Engineer: The target is a thioredoxin family protein from an Acholeplasmataceae bacterium: MYKKIFISILLILFLSACNKQPEPVKLPSSAYSLTELREFADFQNLEEKIKSNEAFVLFVYTKHCSACMSFEEVLREFIEERKLTIFSIENSVIPKDTWLDKEVGLVPTVLIIENKKTLAQLDPNKGEHKQYFETVTGFASWFDRYILKE

The starting minibinder is: MYYFEKDGYEVYVEDDAFIYIYDKDGNELFAGYIEKIHKIPDNIPEEVLDRLYEYIRRNPRLLRGKEFVAYRR

This is the structural model for those sequences.
């Protein structure tokens, strides 16, 4: 009797642990208006986008980075498949001591931002994230945890 | 092999993704594999480097099988 109850309780706890990530968010309809990787020309333009409170995806990179170029290929293929806009910002545009400078130590990285907060980070310093940089399918599996399909 | 000259700089990209950059006096400013482009000197004009990076983007096979080297910004 108690062994069956104990096994059932363990199963319930295990299932609960699998559901501990936040609810995914919806991109605004404007994110599906164009199919592009859109560069922020300066940090002020990024801050203006954040003030909208709308969800968006930000690719942080530098020009002198072969991993950034390799991942950009994956990202551009994903963008073409999903017909959406992802934003990008180059390291030289990011002022020291800003929230973005402090939050992102390594590139390439991807942030999902909504309501002035970072909801998720694709982080090259995390070994378990490596697969998400390597292929469109890998990136999509990370992206789809956080972003509802249109 | 890819080669261009811009603003007096010469750039070579080998089929195995080895890159050479020379200045207008013939000094070697950089020699290394594509994974090491973060070591390219910062005194090379952006227009020269932008042309190199555009070539790499159009030829992604140069990046295949290379070590993923995250850059500390």
């Amino acid at each position: 009797m108690y062994k069956k109850i104990f096994i059932s309780i363990l199963l319930i706890l295990f299932l609960s642990a699998c559901n501990k990530q936040p609810e995914p968010v919806k991109l605004p309809s404007s994110a599906y208006s164009l199919t592009e990787l859109r560069e922020f020309a300066d940090f002020q333009n990024l801050e203006e986008k954040i003030k909208s409170n709308e969800a968006f995806v930000l690719f942080v990179y530098t020009k002198h980075c072969s991993a950034c170029m390799s991942f950009e290929e994956v990202l551009r293929e994903f963008i073409e498949e999903r017909k959406l806009t992802i934003f990008s910002i180059e390291n030289s545009v990011i002022p020291k001591d800003t929230w973005l400078d402090k939050e992102v130590g390594l590139v390439p990285t991807v942030l999902i931002i909504e309501n002035k907060k970072t909801l998720a980070q694709l982080d090259p310093n995390k070994g378990e994230h490596k697969q998400y940089f390597e292929t469109v399918t890998g990136f999509a599996s990370w992206f789809d945890r956080y972003i509802l399909k249109e | 092999m890819y080669y261009f000259e811009k603003d007096g700089y010469e750039v070579y990209v080998e089929d195995d993704a080895f890159i050479y950059i020379y200045d207008k006096d013939g000094n070697e400013l950089f020699a290394g594999y594509i994974e090491k482009i973060h070591k390219i000197p910062d005194n090379i004009p952006e227009e020269v480097l932008d042309r190199l990076y555009e070539y790499i983007r159009r030829n992604p096979r140069l990046l295949r099988g290379k070590e993923f080297v995250a850059y500390r910004r």

Every structure and outcome here is a computed prediction, with nothing measured at the bench.

The first mutant is R57H. The binder's Arg57 forms a salt bridge with the target's Glu72. How does histidine do?

Analyst: It ranks lower than the start, with no reliable binding pose. Histidine is shorter and mostly uncharged, so it probably cannot match arginine's reach.

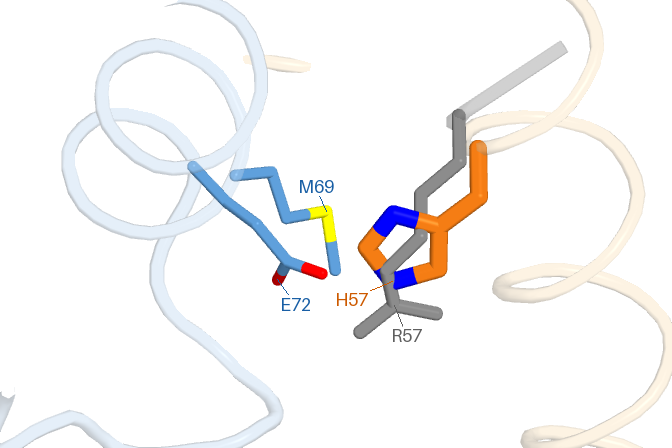
R57H near target Met69 and Glu72, with the old side chain gray, the new one orange and target residues blue. Each close-up shows one of several predicted models, with close polar atoms joined by dashes; the text follows the consensus of the predictions, so the two can differ.

Engineer: And Y53F/R73K? Tyr53 hydrogen-bonds to target His64 and packs against Lys63 and Met69. Arg73 pairs with target Asp101 and touches Asn91, Ile94, Val104, Gly105 and Val107.

Analyst: This ranks higher and becomes the current lead. Phe53 lies against His64, Cys65 and Met69, and the binder's Asp50 now hydrogen-bonds to His64. Lys73 loses some contacts but keeps the salt bridge and its hydrogen bonds to the target backbone. Either swap could be responsible.

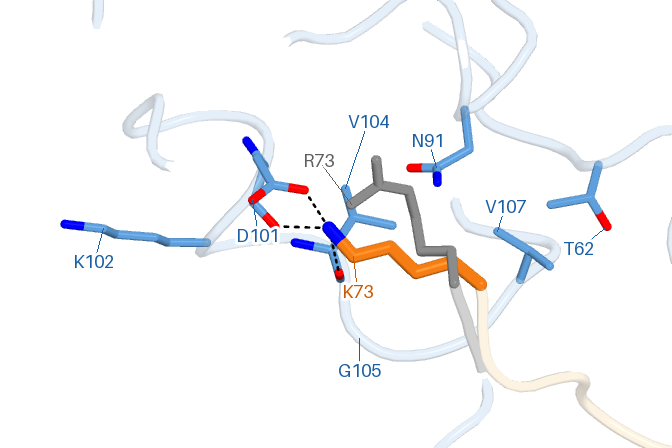
R73K among target Asn91, Asp101, Val104 and Gly105.

Engineer: What about Y71F? Tyr71 rests on target Cys65 and Val107, with a backbone hydrogen bond to the latter.

Analyst: The ranking is about unchanged, so the current lead stays. Phe71 touches Cys65 and Ala67 and keeps the backbone bond, suggesting the hydroxyl adds little.

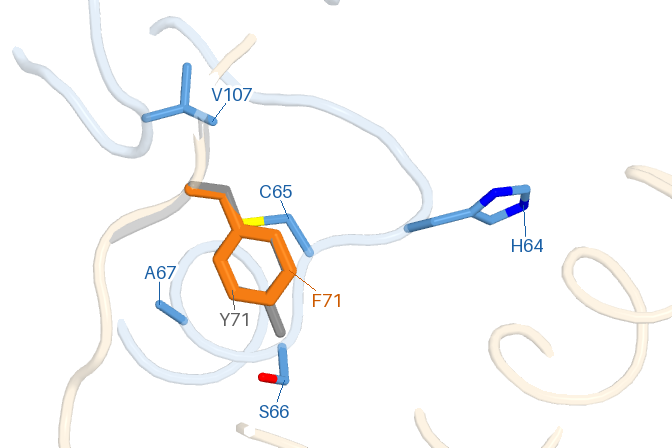
Y71F beside target Cys65, Ala67 and Val107.

Engineer: Take I34V/L49K/F53E/V69G. On the target, Ile34 touches Ser66, Leu49 touches His64, Phe53 covers His64, Cys65 and Met69, and Val69 grazes Ala67.

Analyst: It ranks far lower, and no convincing complex emerges. Charges replacing the nonpolar groups around His64 are a plausible cause, though no swap is isolated.

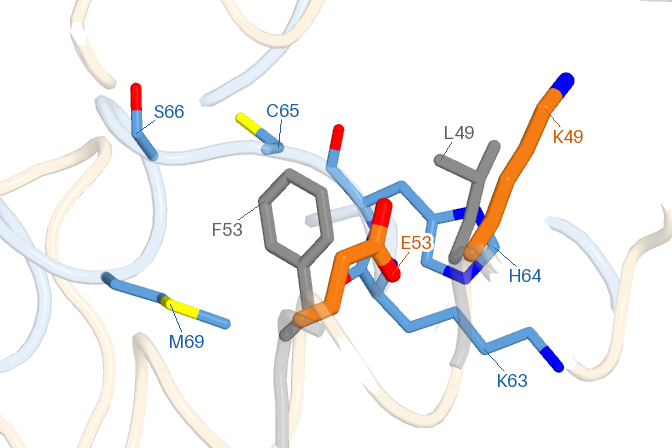
F53E and L49K, overlaid on the earlier pose, near target His64, Cys65 and Met69.

Engineer: How about E46H/F53L? Glu46 makes a salt bridge with target Lys63, and Phe53 sits on the His64 patch.

Analyst: Far lower, with the binder's placement uncertain. Losing the negative charge, the flat ring or both might explain it.

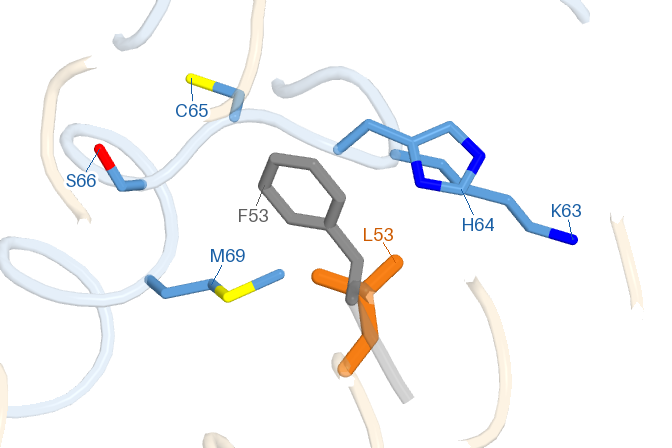
F53L near target His64, Cys65 and Met69.

Engineer: Then E35N/F53Q/V69K/K73F? Glu35 and Val69 only brush target Ser66 and Ala67, respectively. Phe53 is on the His64 patch, and Lys73 pairs with Asp101.

Analyst: The mutant ranks far lower and has no dependable pose. It removes both an aromatic contact and a salt bridge, so the blame cannot be assigned.

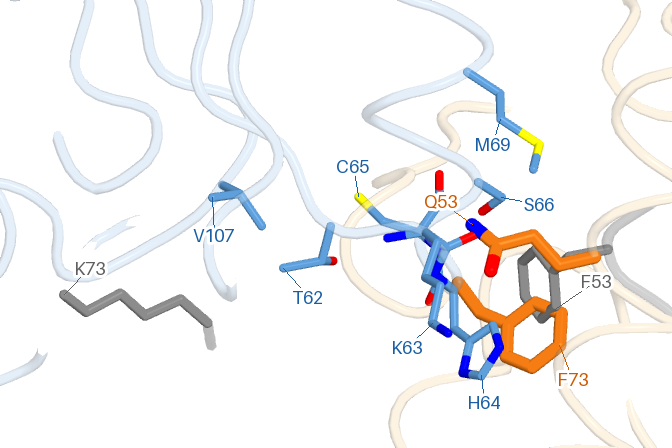
K73F and F53Q, overlaid on the earlier pose, with target His64, Met69 and Val107.

Engineer: What does E46Q do alone, at the residue paired with target Lys63?

Analyst: It falls far lower, leaving no trustworthy pose. Glutamine has nearly glutamate's shape without its charge, which suggests the attraction to Lys63 is important.

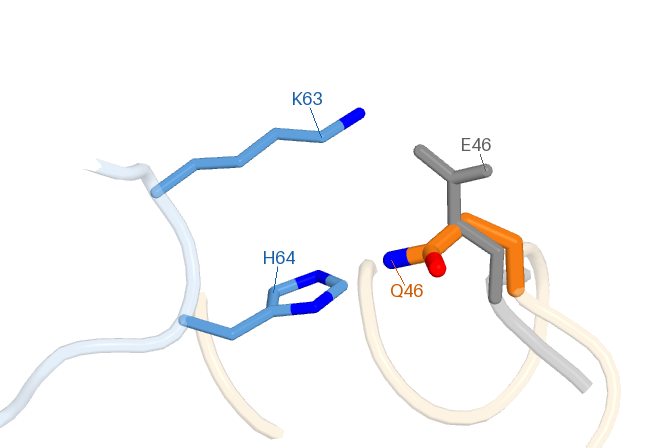
E46Q, overlaid on the earlier pose, near target Lys63 and His64.

Engineer: And A70F? Ala70 nestles against target Leu106 and Pro124.

Analyst: It ranks about level and is not carried forward. Phe70 also reaches target Pro108 and Phe133, while the binder's Phe68 leaves Pro124 and meets target Ser70 and Phe71. There seems to be room for a ring, but no clear benefit.

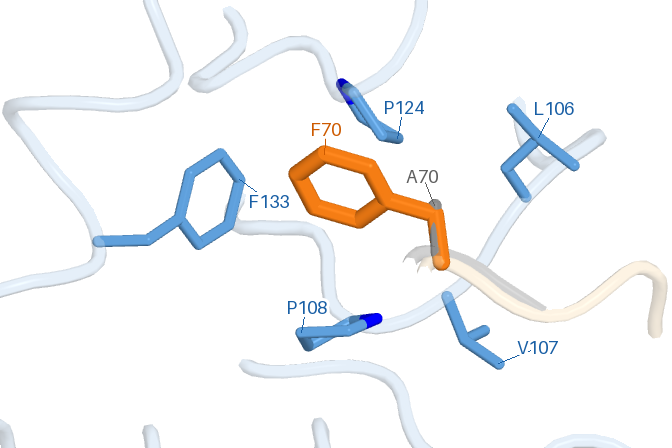
A70F against target Leu106, Pro108, Pro124 and Phe133.

Engineer: What happens with Y71D, replacing the ring that lies on target Cys65 and Val107?

Analyst: The ranking hardly moves, and the current lead stands. Asp71 keeps the Cys65 contact and the backbone bond to Val107, although packing on Val107 and a few contacts elsewhere disappear. The backbone may matter more here than the ring.

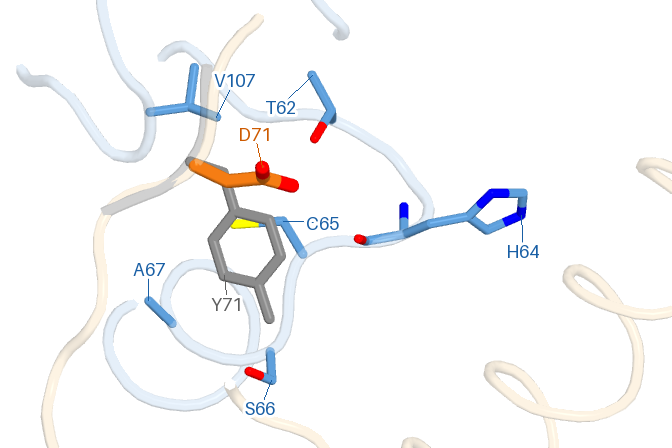
Y71D beside target Cys65 and Val107.

Engineer: Consider I34V/E46S/L49A/A70G. On the target, the old residues meet Ser66, Lys63, His64 and the Leu106 and Pro124 pair, respectively.

Analyst: That ranks far lower, without a credible pose. Every side chain shrinks, and losing Glu46's charge could be enough, judging from E46Q.

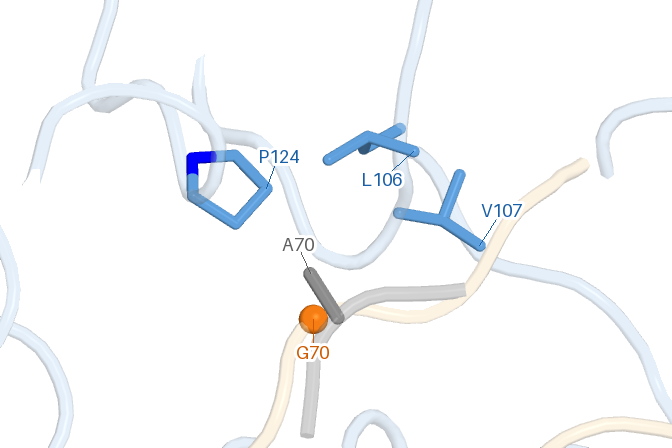
A70G near target Leu106, Val107 and Pro124.

Engineer: And Y71V, again at the tyrosine against target Cys65 and Val107?

Analyst: Valine ranks higher, giving a new current lead. It retains the Cys65 contact and the backbone bond. Nothing is gained in contacts, and binder Phe68 lets go of target Pro124. Perhaps valine's preference for an extended backbone helps the pairing with Val107.

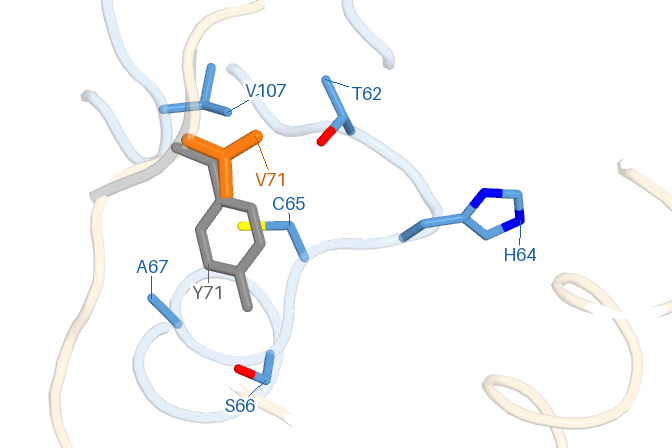
Y71V beside target Cys65 and Val107.

Engineer: What of F53Y/V69L? Phe53 covers target His64, Cys65 and Met69, while Val69 skims Ala67.

Analyst: The pair ranks far lower. Tyr53 hydrogen-bonds to His64 and touches Lys63 instead of Cys65, while binder Asp50 loses its bond to His64 and binder Ile37 moves onto that patch. Leu69 still only skims Ala67. This rearrangement may be costly, but it doesn't clearly explain so large a drop.

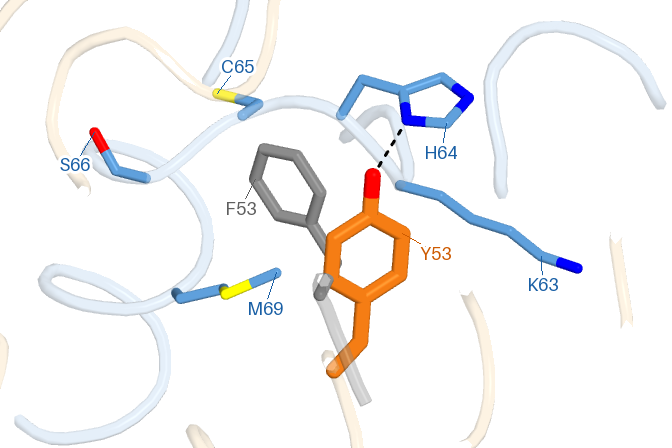
F53Y near target Lys63, His64 and Met69.

Engineer: How does A70D fare, where alanine touches target Leu106 and Pro124?

Analyst: It ranks far lower, and the pose becomes unreliable. A carboxylate probably pays heavily for shedding water against these nonpolar residues.

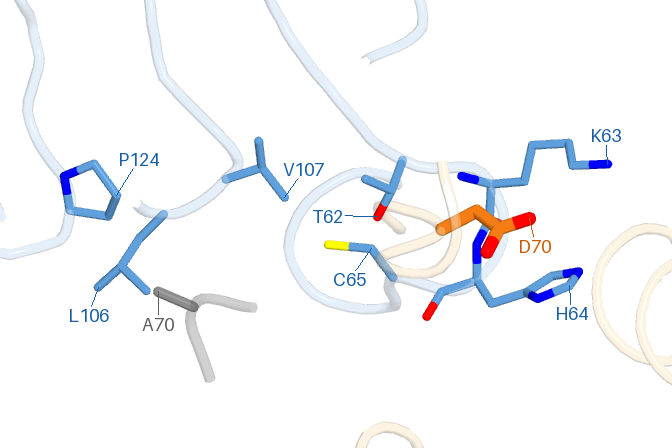
A70D, overlaid on the earlier pose, near target Leu106 and Pro124.

Engineer: Now H38R/F53Y/V69L/A70P. His38 has no lasting target contact. Phe53 covers the His64 patch, Val69 skims Ala67, and Ala70 meets Leu106 and Pro124.

Analyst: This one ranks higher, and all four swaps enter the current lead. Arg38 brushes Leu106, Leu69 stays marginal, and Pro70 keeps alanine's contacts. Tyr53 now packs as phenylalanine did, without the hydrogen bond to His64, which binder Ile40 also touches. Since F53Y/V69L ranks far lower by itself, H38R, A70P or both must make the difference. Proline might help by stiffening the loop.

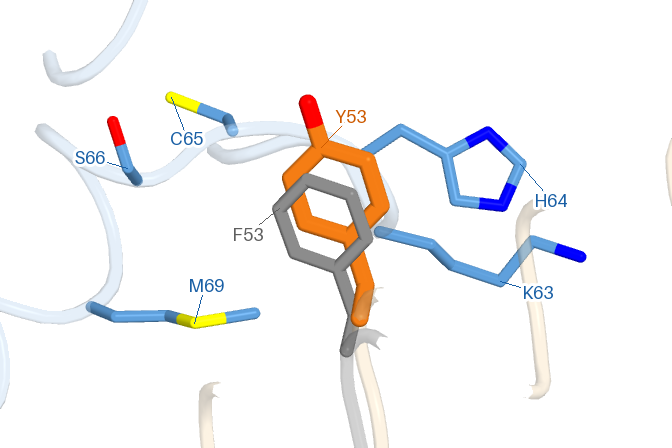
F53Y against target His64, Cys65 and Met69.

Engineer: What about E46V/L49S/Y53T/V71I? On the target, Glu46 pairs with Lys63, Leu49 and Tyr53 press on His64, and Val71 meets Cys65 and Val107.

Analyst: It lands far lower, with no well-defined complex. Losing the salt bridge and the packing around His64 together probably masks whatever Ile71 does.

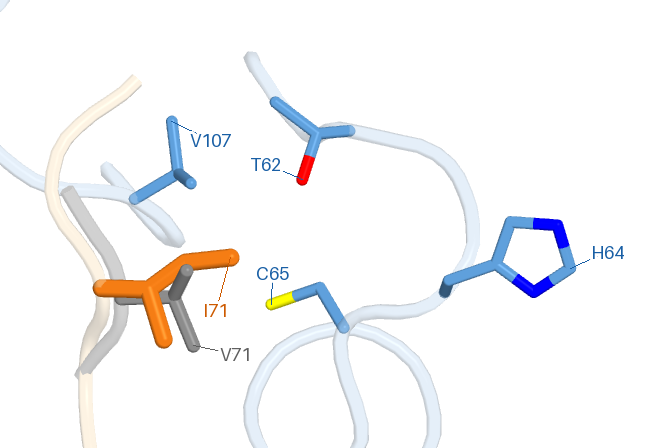
V71I near target Cys65 and Val107.

Engineer: And G32A? Gly32 sits in a binder strand and makes no consistent contact with the target.

Analyst: The mutant ranks higher and takes over as the current lead. Ala32 makes no steady contact either, so the interface offers no explanation. Alanine may steady the strand, since it is less flexible than glycine.

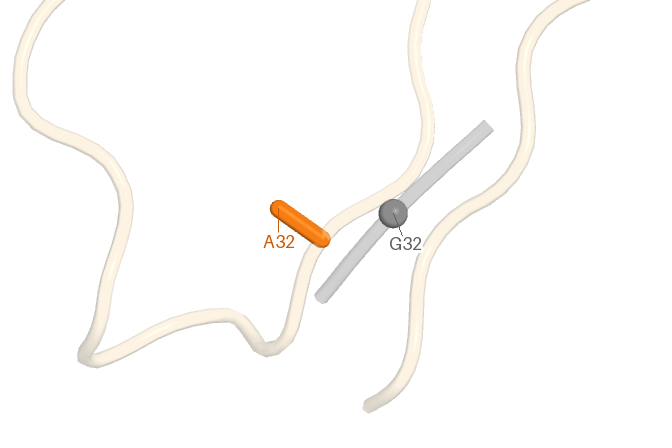
G32A, with no target residue close enough to be drawn.

Engineer: What does L49E do? Leu49, on the binder's helix, packs against target His64.

Analyst: It ranks far lower and is dropped. Glu49 still packs on His64 and adds a hydrogen bond, and binder Pro60 gains a contact with target Glu73. Those gains don't explain the result. Partly burying a charge near the binder's acidic Glu46 and Asp50 may cost more than the bond returns.

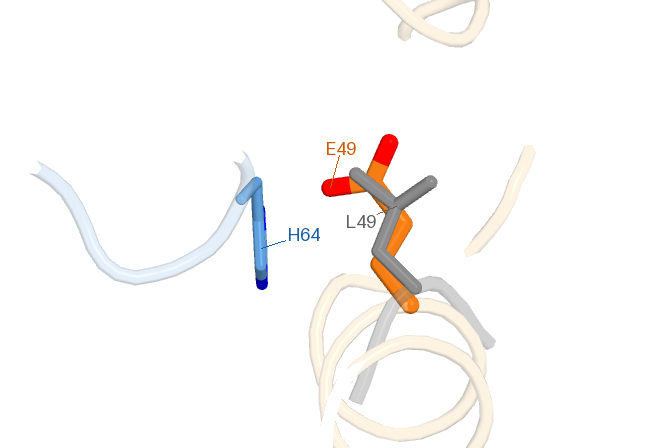
L49E beside target His64.

Engineer: Which design is best overall?

Analyst: The G32A mutant, which ranks far higher than the start and has a confidently predicted interface. It carries G32A/H38R/V69L/A70P/Y71V/R73K, with position 53 back at tyrosine: MYYFEKDGYEVYVEDDAFIYIYDKDGNELFAAYIEKIRKIPDNIPEEVLDRLYEYIRRNPRLLRGKEFLPVRK

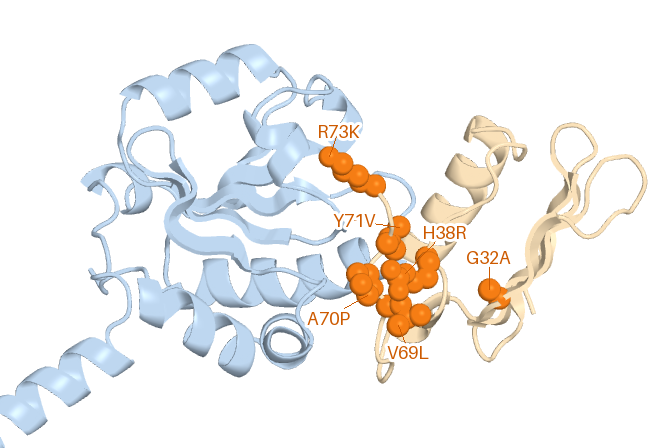
The final complex, with the target pale blue, the binder pale orange and side chains that differ from the start as orange spheres.

Engineer: So what does this target want from a binder?

Analyst: The predictions favor a helix that offers negative charge to target Lys63, through Glu46 and Asp50, and packs around His64, Cys65 and Met69, through Leu49 and an aromatic residue at 53. Whether tyrosine suits that position seems to depend on the rest of the design. Arg57, which ends up against Met69, is preferred over histidine.

In the binder's terminal loop, they favor a nonpolar residue at 70 against target Leu106 and Pro124, and a backbone bond from 71 to Val107, where valine does best. A positive side chain at 73 pairs with Asp101 throughout, though that position is never changed alone. Away from the interface, alanine is preferred to glycine at 32.

They argue against neutralizing Glu46 or putting an acid at 49 or 70, and every mutant lacking a ring at 53 ranks far lower, always alongside other swaps. Extra contacts alone do not promise stronger predicted binding.